An arginine set between glycines in a loop is the landmark of this site on a minor capsid protein from Priestia. Beside the loop, strands present aliphatic side chains bordered by charged ones. The binder is a helical minibinder of 87 residues. Every structure and outcome here is computed, with binding judged from models of the complex and nothing measured.

Target sequence: MSIQDFIKFLKSFVSTPLYPNAFPATAPKQSIMVEVGQGLGSRGSISDVTLTLTVRAEQMGKAESISKDVINKLDGLTDEPIGESGQIVLIKSQQLVPSYLGKSDSDNHYYMNNFRVLVND

Starting binder: SAADVLRREFRRLKRRMEEDDDDDDEEVVDDFMEVLESYWTLFRRVKKSGSREARREVRELLEDLVEELFEFEDLLEERRRRRRRRQ

A model of the two together, with the target as the first chain:
Amino acid sequence: MSIQDFIKFLKSFVSTPLYPNAFPATAPKQSIMVEVGQGLGSRGSISDVTLTLTVRAEQMGKAESISKDVINKLDGLTDEPIGESGQIVLIKSQQLVPSYLGKSDSDNHYYMNNFRVLVND
Amino acid sequence: SAADVLRREFRRLKRRMEEDDDDDDEEVVDDFMEVLESYWTLFRRVKKSGSREARREVRELLEDLVEELFEFEDLLEERRRRRRRRQ
Repeated sequence: MSIQDFIKFLKSFVSTPLYPNAFPATAPKQSIMVEVGQGLGSRGSISDVTLTLTVRAEQMGKAESISKDVINKLDGLTDEPIGESGQIVLIKSQQLVPSYLGKSDSDNHYYMNNFRVLVND
Repeated sequence: SAADVLRREFRRLKRRMEEDDDDDDEEVVDDFMEVLESYWTLFRRVKKSGSREARREVRELLEDLVEELFEFEDLLEERRRRRRRRQ
């Protein structure tokens, strides 16, 4: 399961632009960086990974609002297709509320959410 | 379905335990099966006319199945580690 498979999956649930591993220079001011990390690894046919979504926006309230919406839309998802032949077993938010990471020199505000993702492929 | 995946993984772990000549942990098996039965009972009800609260309960039962499965795997791995030390 590649980061591109996760990006495609996430587009069905999140309308804010999504980018793998970094905010490119051409990214809109309101955008989300997606990172896929190794959770507990594979257990039989189930992959246990960490999905990290970092939201950026010029207003703190907007960044927070987008981040909270992401939690609401992803937490508890099950039985959703991902990739060519995979399925989401479970997505569980690791946080009740987004984590504020601070403000950049460009006055962008950042909020981060971690999700535990179990995938059967 | 997610529940079918978890059930298949549970069967795999149970077969591994039997192949290792380990005694069946009745509590672990009973716990998993109880949660699975509760899940299917609620899932059928939610499919017909489920409330937001009922859908949340079905999700929580699925989370419980995951935790039961992982606890079973951890138990088997600990038993395997102990056998290696005795060799």

The binder's first helix lies along the target's Ser45, Ile46 and Val89, while its third runs from Asp75 past Lys92 and Arg116 to the loop arginine, Arg43. Each variant is compared with the template, the best design so far, and all mutations are in the binder.

Against this target, p.Leu62Phe with p.Glu63Arg and p.Leu69Phe is predicted to be strongly unfavorable. In the template, Leu62 rests on the target's Thr78, Glu63 pairs with its Lys92, and Leu69 grazes its Ile46. The variant has no reliable placement. Arginine facing lysine may repel, and the rings may crowd the interface.

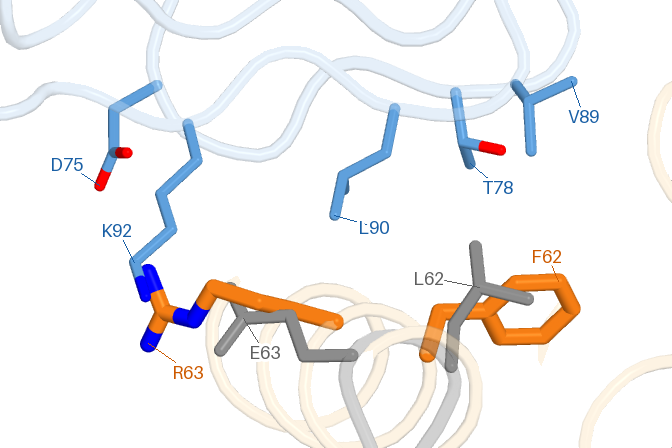
Binder p.Glu63Arg and p.Leu62Phe near target Thr78, Leu90 and Lys92, with old side chains gray, new ones orange and target residues blue. Each close-up shows one of several predicted models, with close polar atoms joined by dashes; the text follows the consensus of the predictions, so the two can differ.

With p.Leu62Ser and p.Glu73Asn, the design is likely a far poorer binder than the template. No convincing complex emerges. Serine offers the target's Thr78 little nonpolar surface, and asparagine cannot reproduce Glu73's salt bridge to the target's Arg43. Either loss could matter.

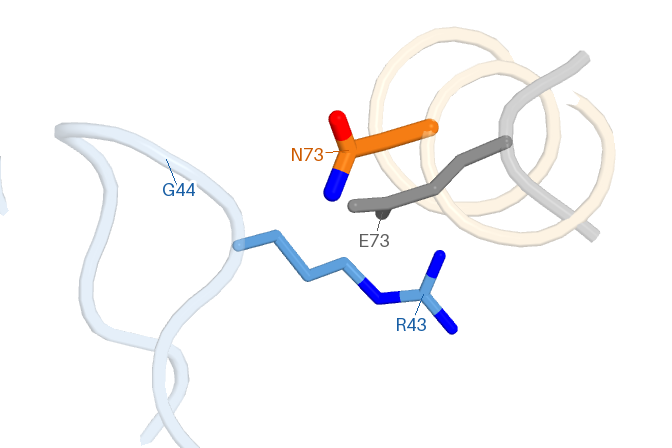
Binder p.Glu73Asn, overlaid on the template pose, by target Arg43 and Gly44.

The next variant combines p.Ala2Phe and p.Leu6Ser, and the computed verdict is strongly destabilizing. Both original residues touch the target's Val89, and Ala2 makes a backbone hydrogen bond with its Asp79. The variant's position is unresolved, perhaps because the ring needs too much room or serine leaves the valine uncovered.

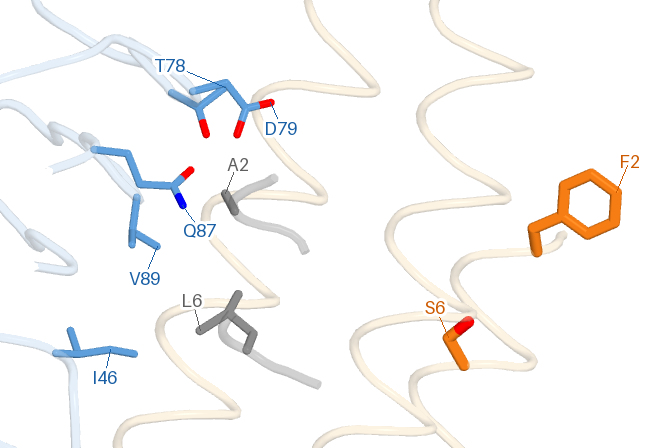
Binder p.Ala2Phe and p.Leu6Ser, overlaid on the template pose, near target Asp79 and Val89.

Carrying p.Glu9Ile, p.Leu69Arg and p.Phe70Val, the binder is predicted to bind worse than the template. It also docks differently. Ile9 cannot make Glu9's hydrogen bonds to the target's Ser45, and Val70 sits against Lys92, whereas Phe70 lay on Arg43 and Leu118. Arg69 gains a salt bridge to the target's Asp48 but approaches the like-charged Arg116.

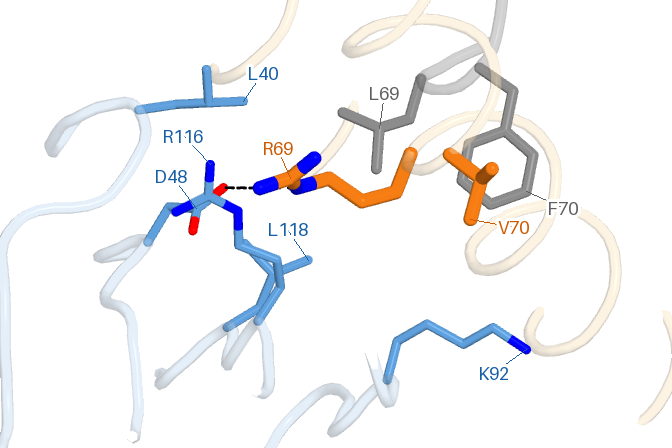
Binder p.Leu69Arg and p.Phe70Val in the new pose, near target Asp48, Lys92 and Arg116.

The set p.Glu9Ile, p.Arg12Gln and p.Glu73Arg is computed to be highly unfavorable. The model finds no dependable arrangement. Arg12 only brushes the target loop, so likelier causes are the missing hydrogen bonds to the target's Ser45 and a positive charge where Glu73 paired with Arg43.

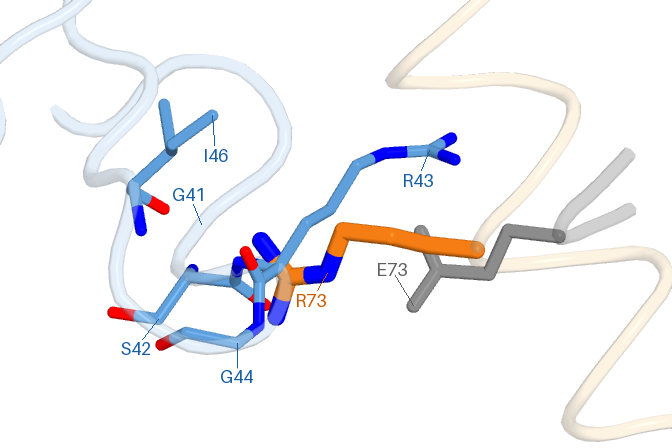
Binder p.Glu73Arg, overlaid on the template pose, beside target Arg43.

Introducing p.Leu6Phe and p.Glu63Ile likely gives a poorer binder. Phe6 keeps the target's Val89 and adds Ile46, while Ile63 meets Leu90 and Leu118 but gives up the salt bridge to Lys92. The binder's Phe70 also loses its backbone hydrogen bond to Arg43. The added hydrophobic contact apparently fails to repay the polar losses.

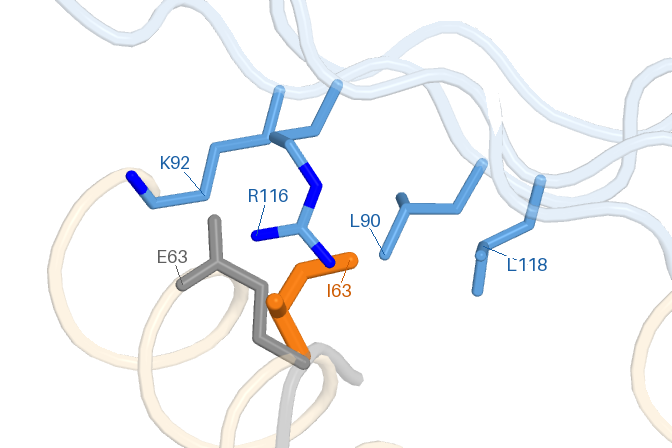
Binder p.Glu63Ile among target Leu90, Lys92 and Leu118.

For p.Ser1Tyr, p.Glu63Ala and p.Phe70Val, the predicted verdict is severely destabilizing. No trustworthy pose remains. Ser1 is marginal to the interface, but the other mutations remove the acid facing the target's Lys92 and the ring against its Arg43, plausibly weakening the third helix's hold.

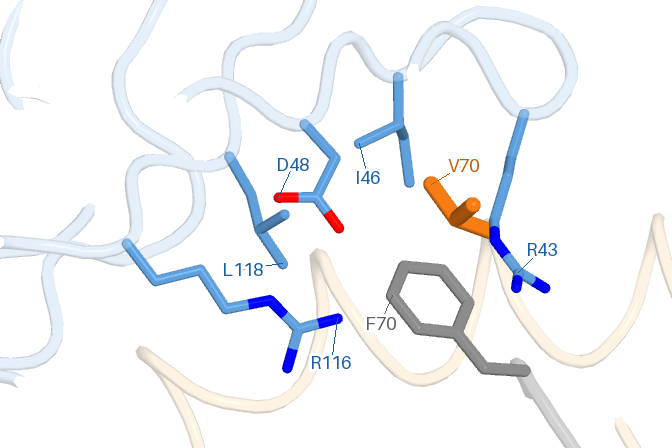
Binder p.Phe70Val, overlaid on the template pose, near target Arg43 and Leu118.

Bearing p.Leu6Ile, p.Leu62Glu and p.Leu69Glu, the binder is expected to bind far worse. The leucines face the target's Val89, Thr78 and Ile46, respectively, and the variant has no settled position. Burying carboxylates against uncharged side chains would be costly, although isoleucine's different shape could also contribute.

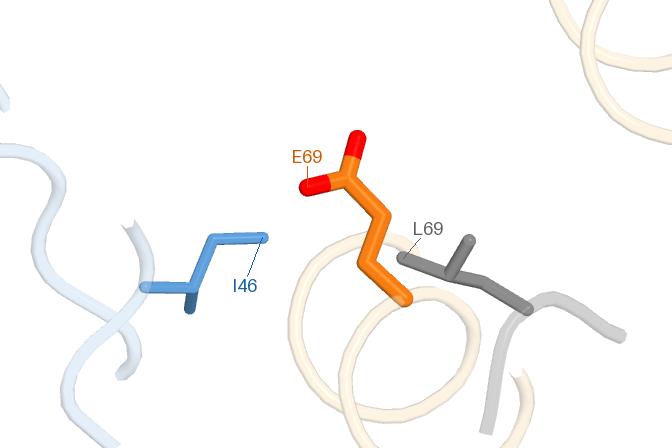
Binder p.Leu69Glu, overlaid on the template pose, next to target Ile46.

On its own, p.Glu67Asp is predicted to be favorable. Aspartate keeps the salt bridge to the target's Arg116 with a side chain one carbon shorter. The binder's Glu63 now reaches Arg116 too, and Phe70 gains Leu40 and Ile46, though its backbone bond to Arg43 and Arg59's salt bridge to the target's Asp75 disappear. The shorter acid seems to let the helix settle more snugly. This variant becomes the template.

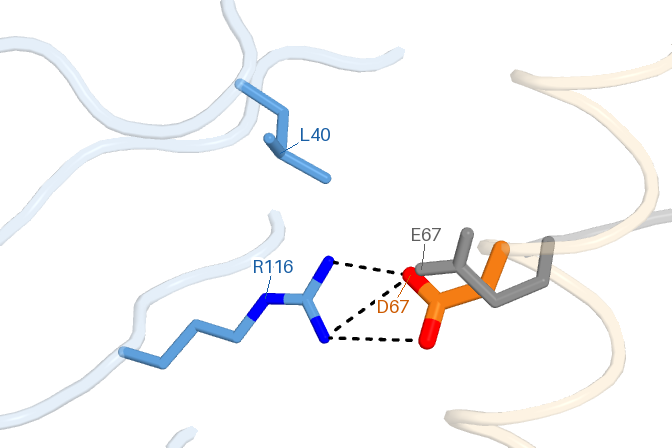
Binder p.Glu67Asp with target Leu40 and Arg116.

Adding p.Glu60Asp and p.Glu68Lys likely makes a better binder than the template. Neither original glutamate holds a lasting target contact. Asp60 just reaches the target's Lys92, a suitable partner for an acid, while Lys68 stays clear of the interface. So little contact does not explain the gain, but both mutations are carried forward.

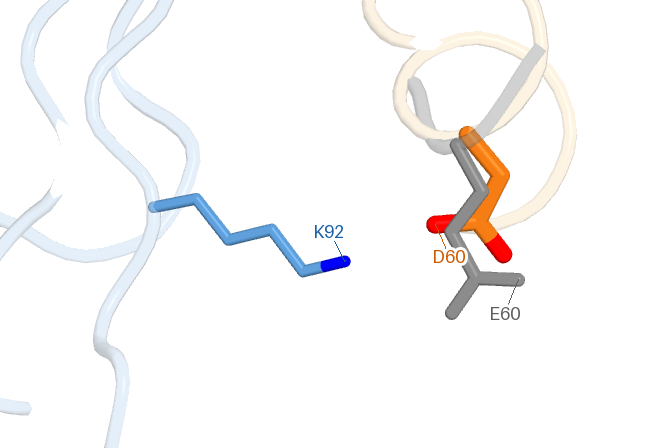
Binder p.Glu60Asp near target Lys92.

The pair p.Leu6Met and p.Phe70Glu is modelled as strongly destabilizing, with no credible complex. In this template Leu6 only skims the target's Ile46, whereas Phe70 nestles among Leu40, Arg43, Ile46 and Asp48. Glutamate there would put charge against nonpolar residues and near another acid, making it the likelier cause.

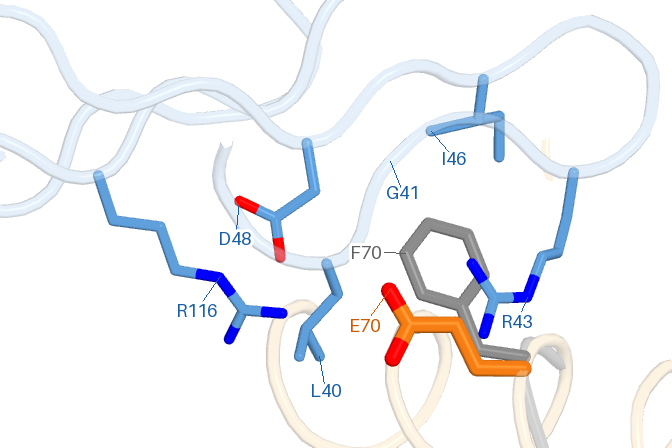
Binder p.Phe70Glu, overlaid on the template pose, among target Leu40, Arg43, Ile46 and Asp48.

With p.Ala2Thr, p.Glu63Gln and p.Phe70Tyr, the binder is predicted to bind much worse. It adopts another pose, in which Thr2 and Gln63 leave the target and Tyr70 merely grazes its Lys92 and Ser93. Glutamine lacks the charge for salt bridges to Lys92 and Arg116, and tyrosine's hydroxyl may not fit where Phe70 sits.

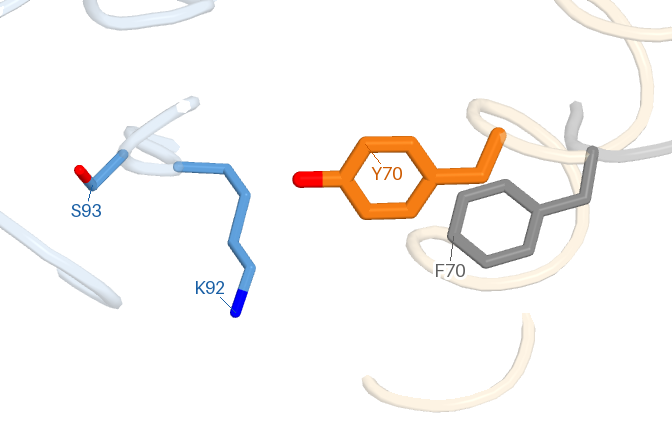
Binder p.Phe70Tyr in the new pose, near target Lys92 and Ser93.

Together, p.Arg8Glu, p.Glu9Asp and the reversion p.Asp60Glu are computed to be unfavorable. Asp9 still hydrogen-bonds to the target's Ser45 but loses Glu9's contact with Gly44 and Ile46. Positions 8 and 60 give up light contacts with the target's Asn120 and Lys92. Glutamate's extra length may be useful at position 9, though the effects cannot be separated.

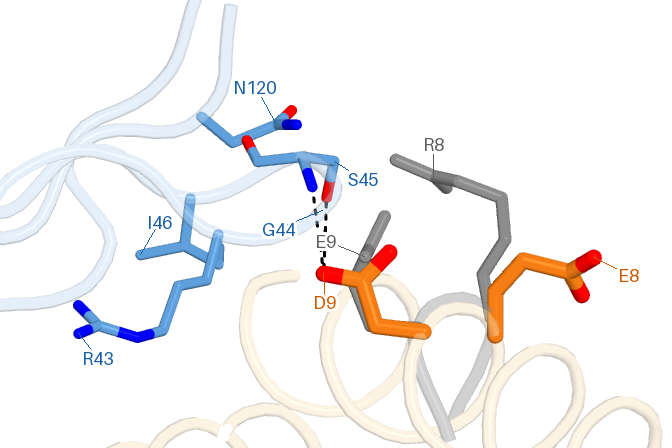
Binder p.Glu9Asp and p.Arg8Glu near target Ser45, Ile46 and Asn120.

Combining p.Val5Tyr, p.Leu62Phe and p.Asp74Gln likely yields a much poorer binder. Its placement is uncertain. Val5 fits against the target's Ile46 and Asn120, and Leu62 now lies on its Val89, so rings may be too bulky at either spot. Glutamine also forfeits Asp74's salt bridge to the target's Arg43.

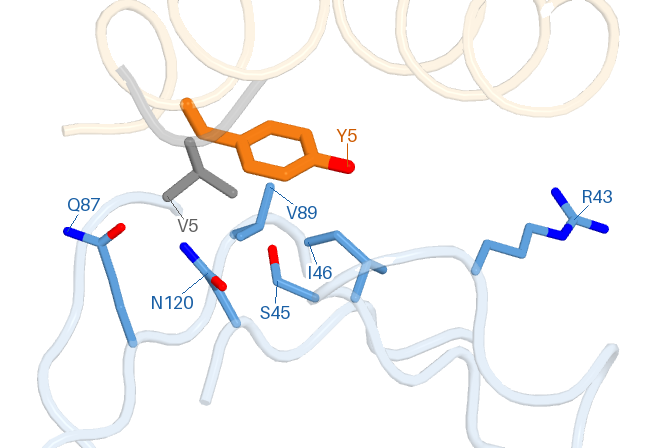
Binder p.Val5Tyr near target Ile46, Gln87 and Asn120.

For p.Val5Ile, p.Asp30Arg and p.Glu73His, the predicted verdict is stabilizing. The slightly larger Ile5 keeps the target's Asn120 and trades Ile46 for Gln87, while the binder's Leu6 settles onto Ile46 and Val89. His73 leans on the target's Arg43 as glutamate did, and Asp74 adds close contact with it. Position 30 stays away from the target. Closer packing may explain the gain, though no single mutation can be credited, and all three enter the template.

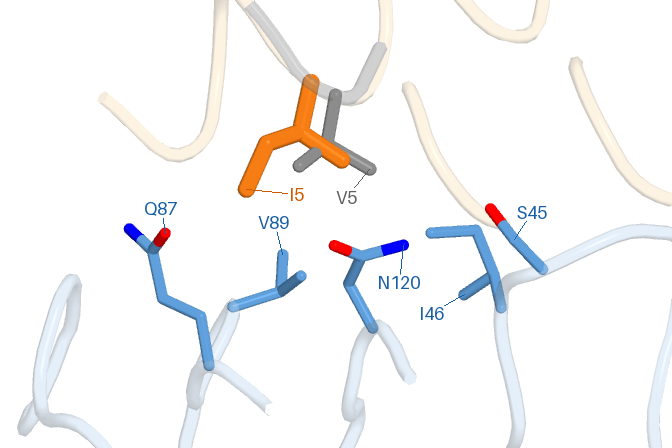
Binder p.Val5Ile near target Ile46, Gln87 and Asn120.

Carrying p.Ala2Gln, p.Leu6Ile and p.Arg12Gly, the binder is expected to bind far worse. No well-defined pose results. Glutamine may crowd Ala2's place by the target's Asp79 and Val89, and isoleucine may fit Ile46 and Val89 less well than leucine. Arg12 hardly meets the target, but glycine could loosen its helix.

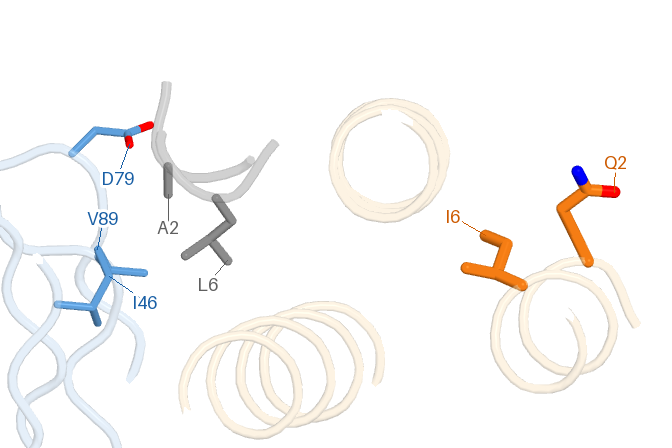
Binder p.Ala2Gln and p.Leu6Ile, overlaid on the template pose, near target Ile46, Asp79 and Val89.

The best design overall carries p.Val5Ile, p.Asp30Arg, p.Glu60Asp, p.Glu67Asp, p.Glu68Lys and p.Glu73His. It is predicted to bind far better than the start, with a confidently modelled interface in which Asp60 forms a salt bridge to the target's Lys92.

Final binder: SAADILRREFRRLKRRMEEDDDDDDEEVVRDFMEVLESYWTLFRRVKKSGSREARREVRDLLEDLVDKLFEFHDLLEERRRRRRRRQ

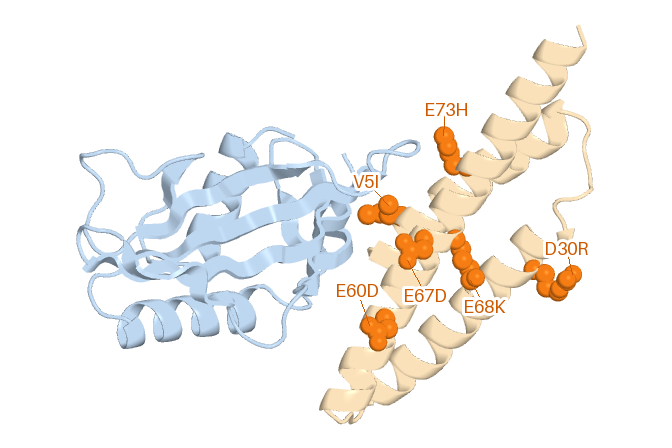
The final complex, with the target pale blue, the binder pale orange and side chains that differ from the start as orange spheres.

The predictions favor acids facing the target's basic residues: Asp60 and Glu63 at Lys92, Glu63 and Asp67 at Arg116, and Asp74 at Arg43, where His73 is also accommodated. They favor Phe70 in the hollow formed by the target's Leu40, Arg43, Ile46 and Asp48, and Glu9 hydrogen-bonded to its Ser45. The remaining surface suits a small Ala2 and aliphatic side chains at binder positions 5, 6, 62 and 66, covering the target's Ile46, Gln87, Val89 and Leu118.

The same models argue against removing the charge at binder position 63, facing Lys92 or Arg43 with arginine, replacing Phe70, putting rings at positions 2, 5 or 62, and making the interface leucines polar. Only p.Glu67Asp is tested alone, so the other preferences are inferences from grouped mutations.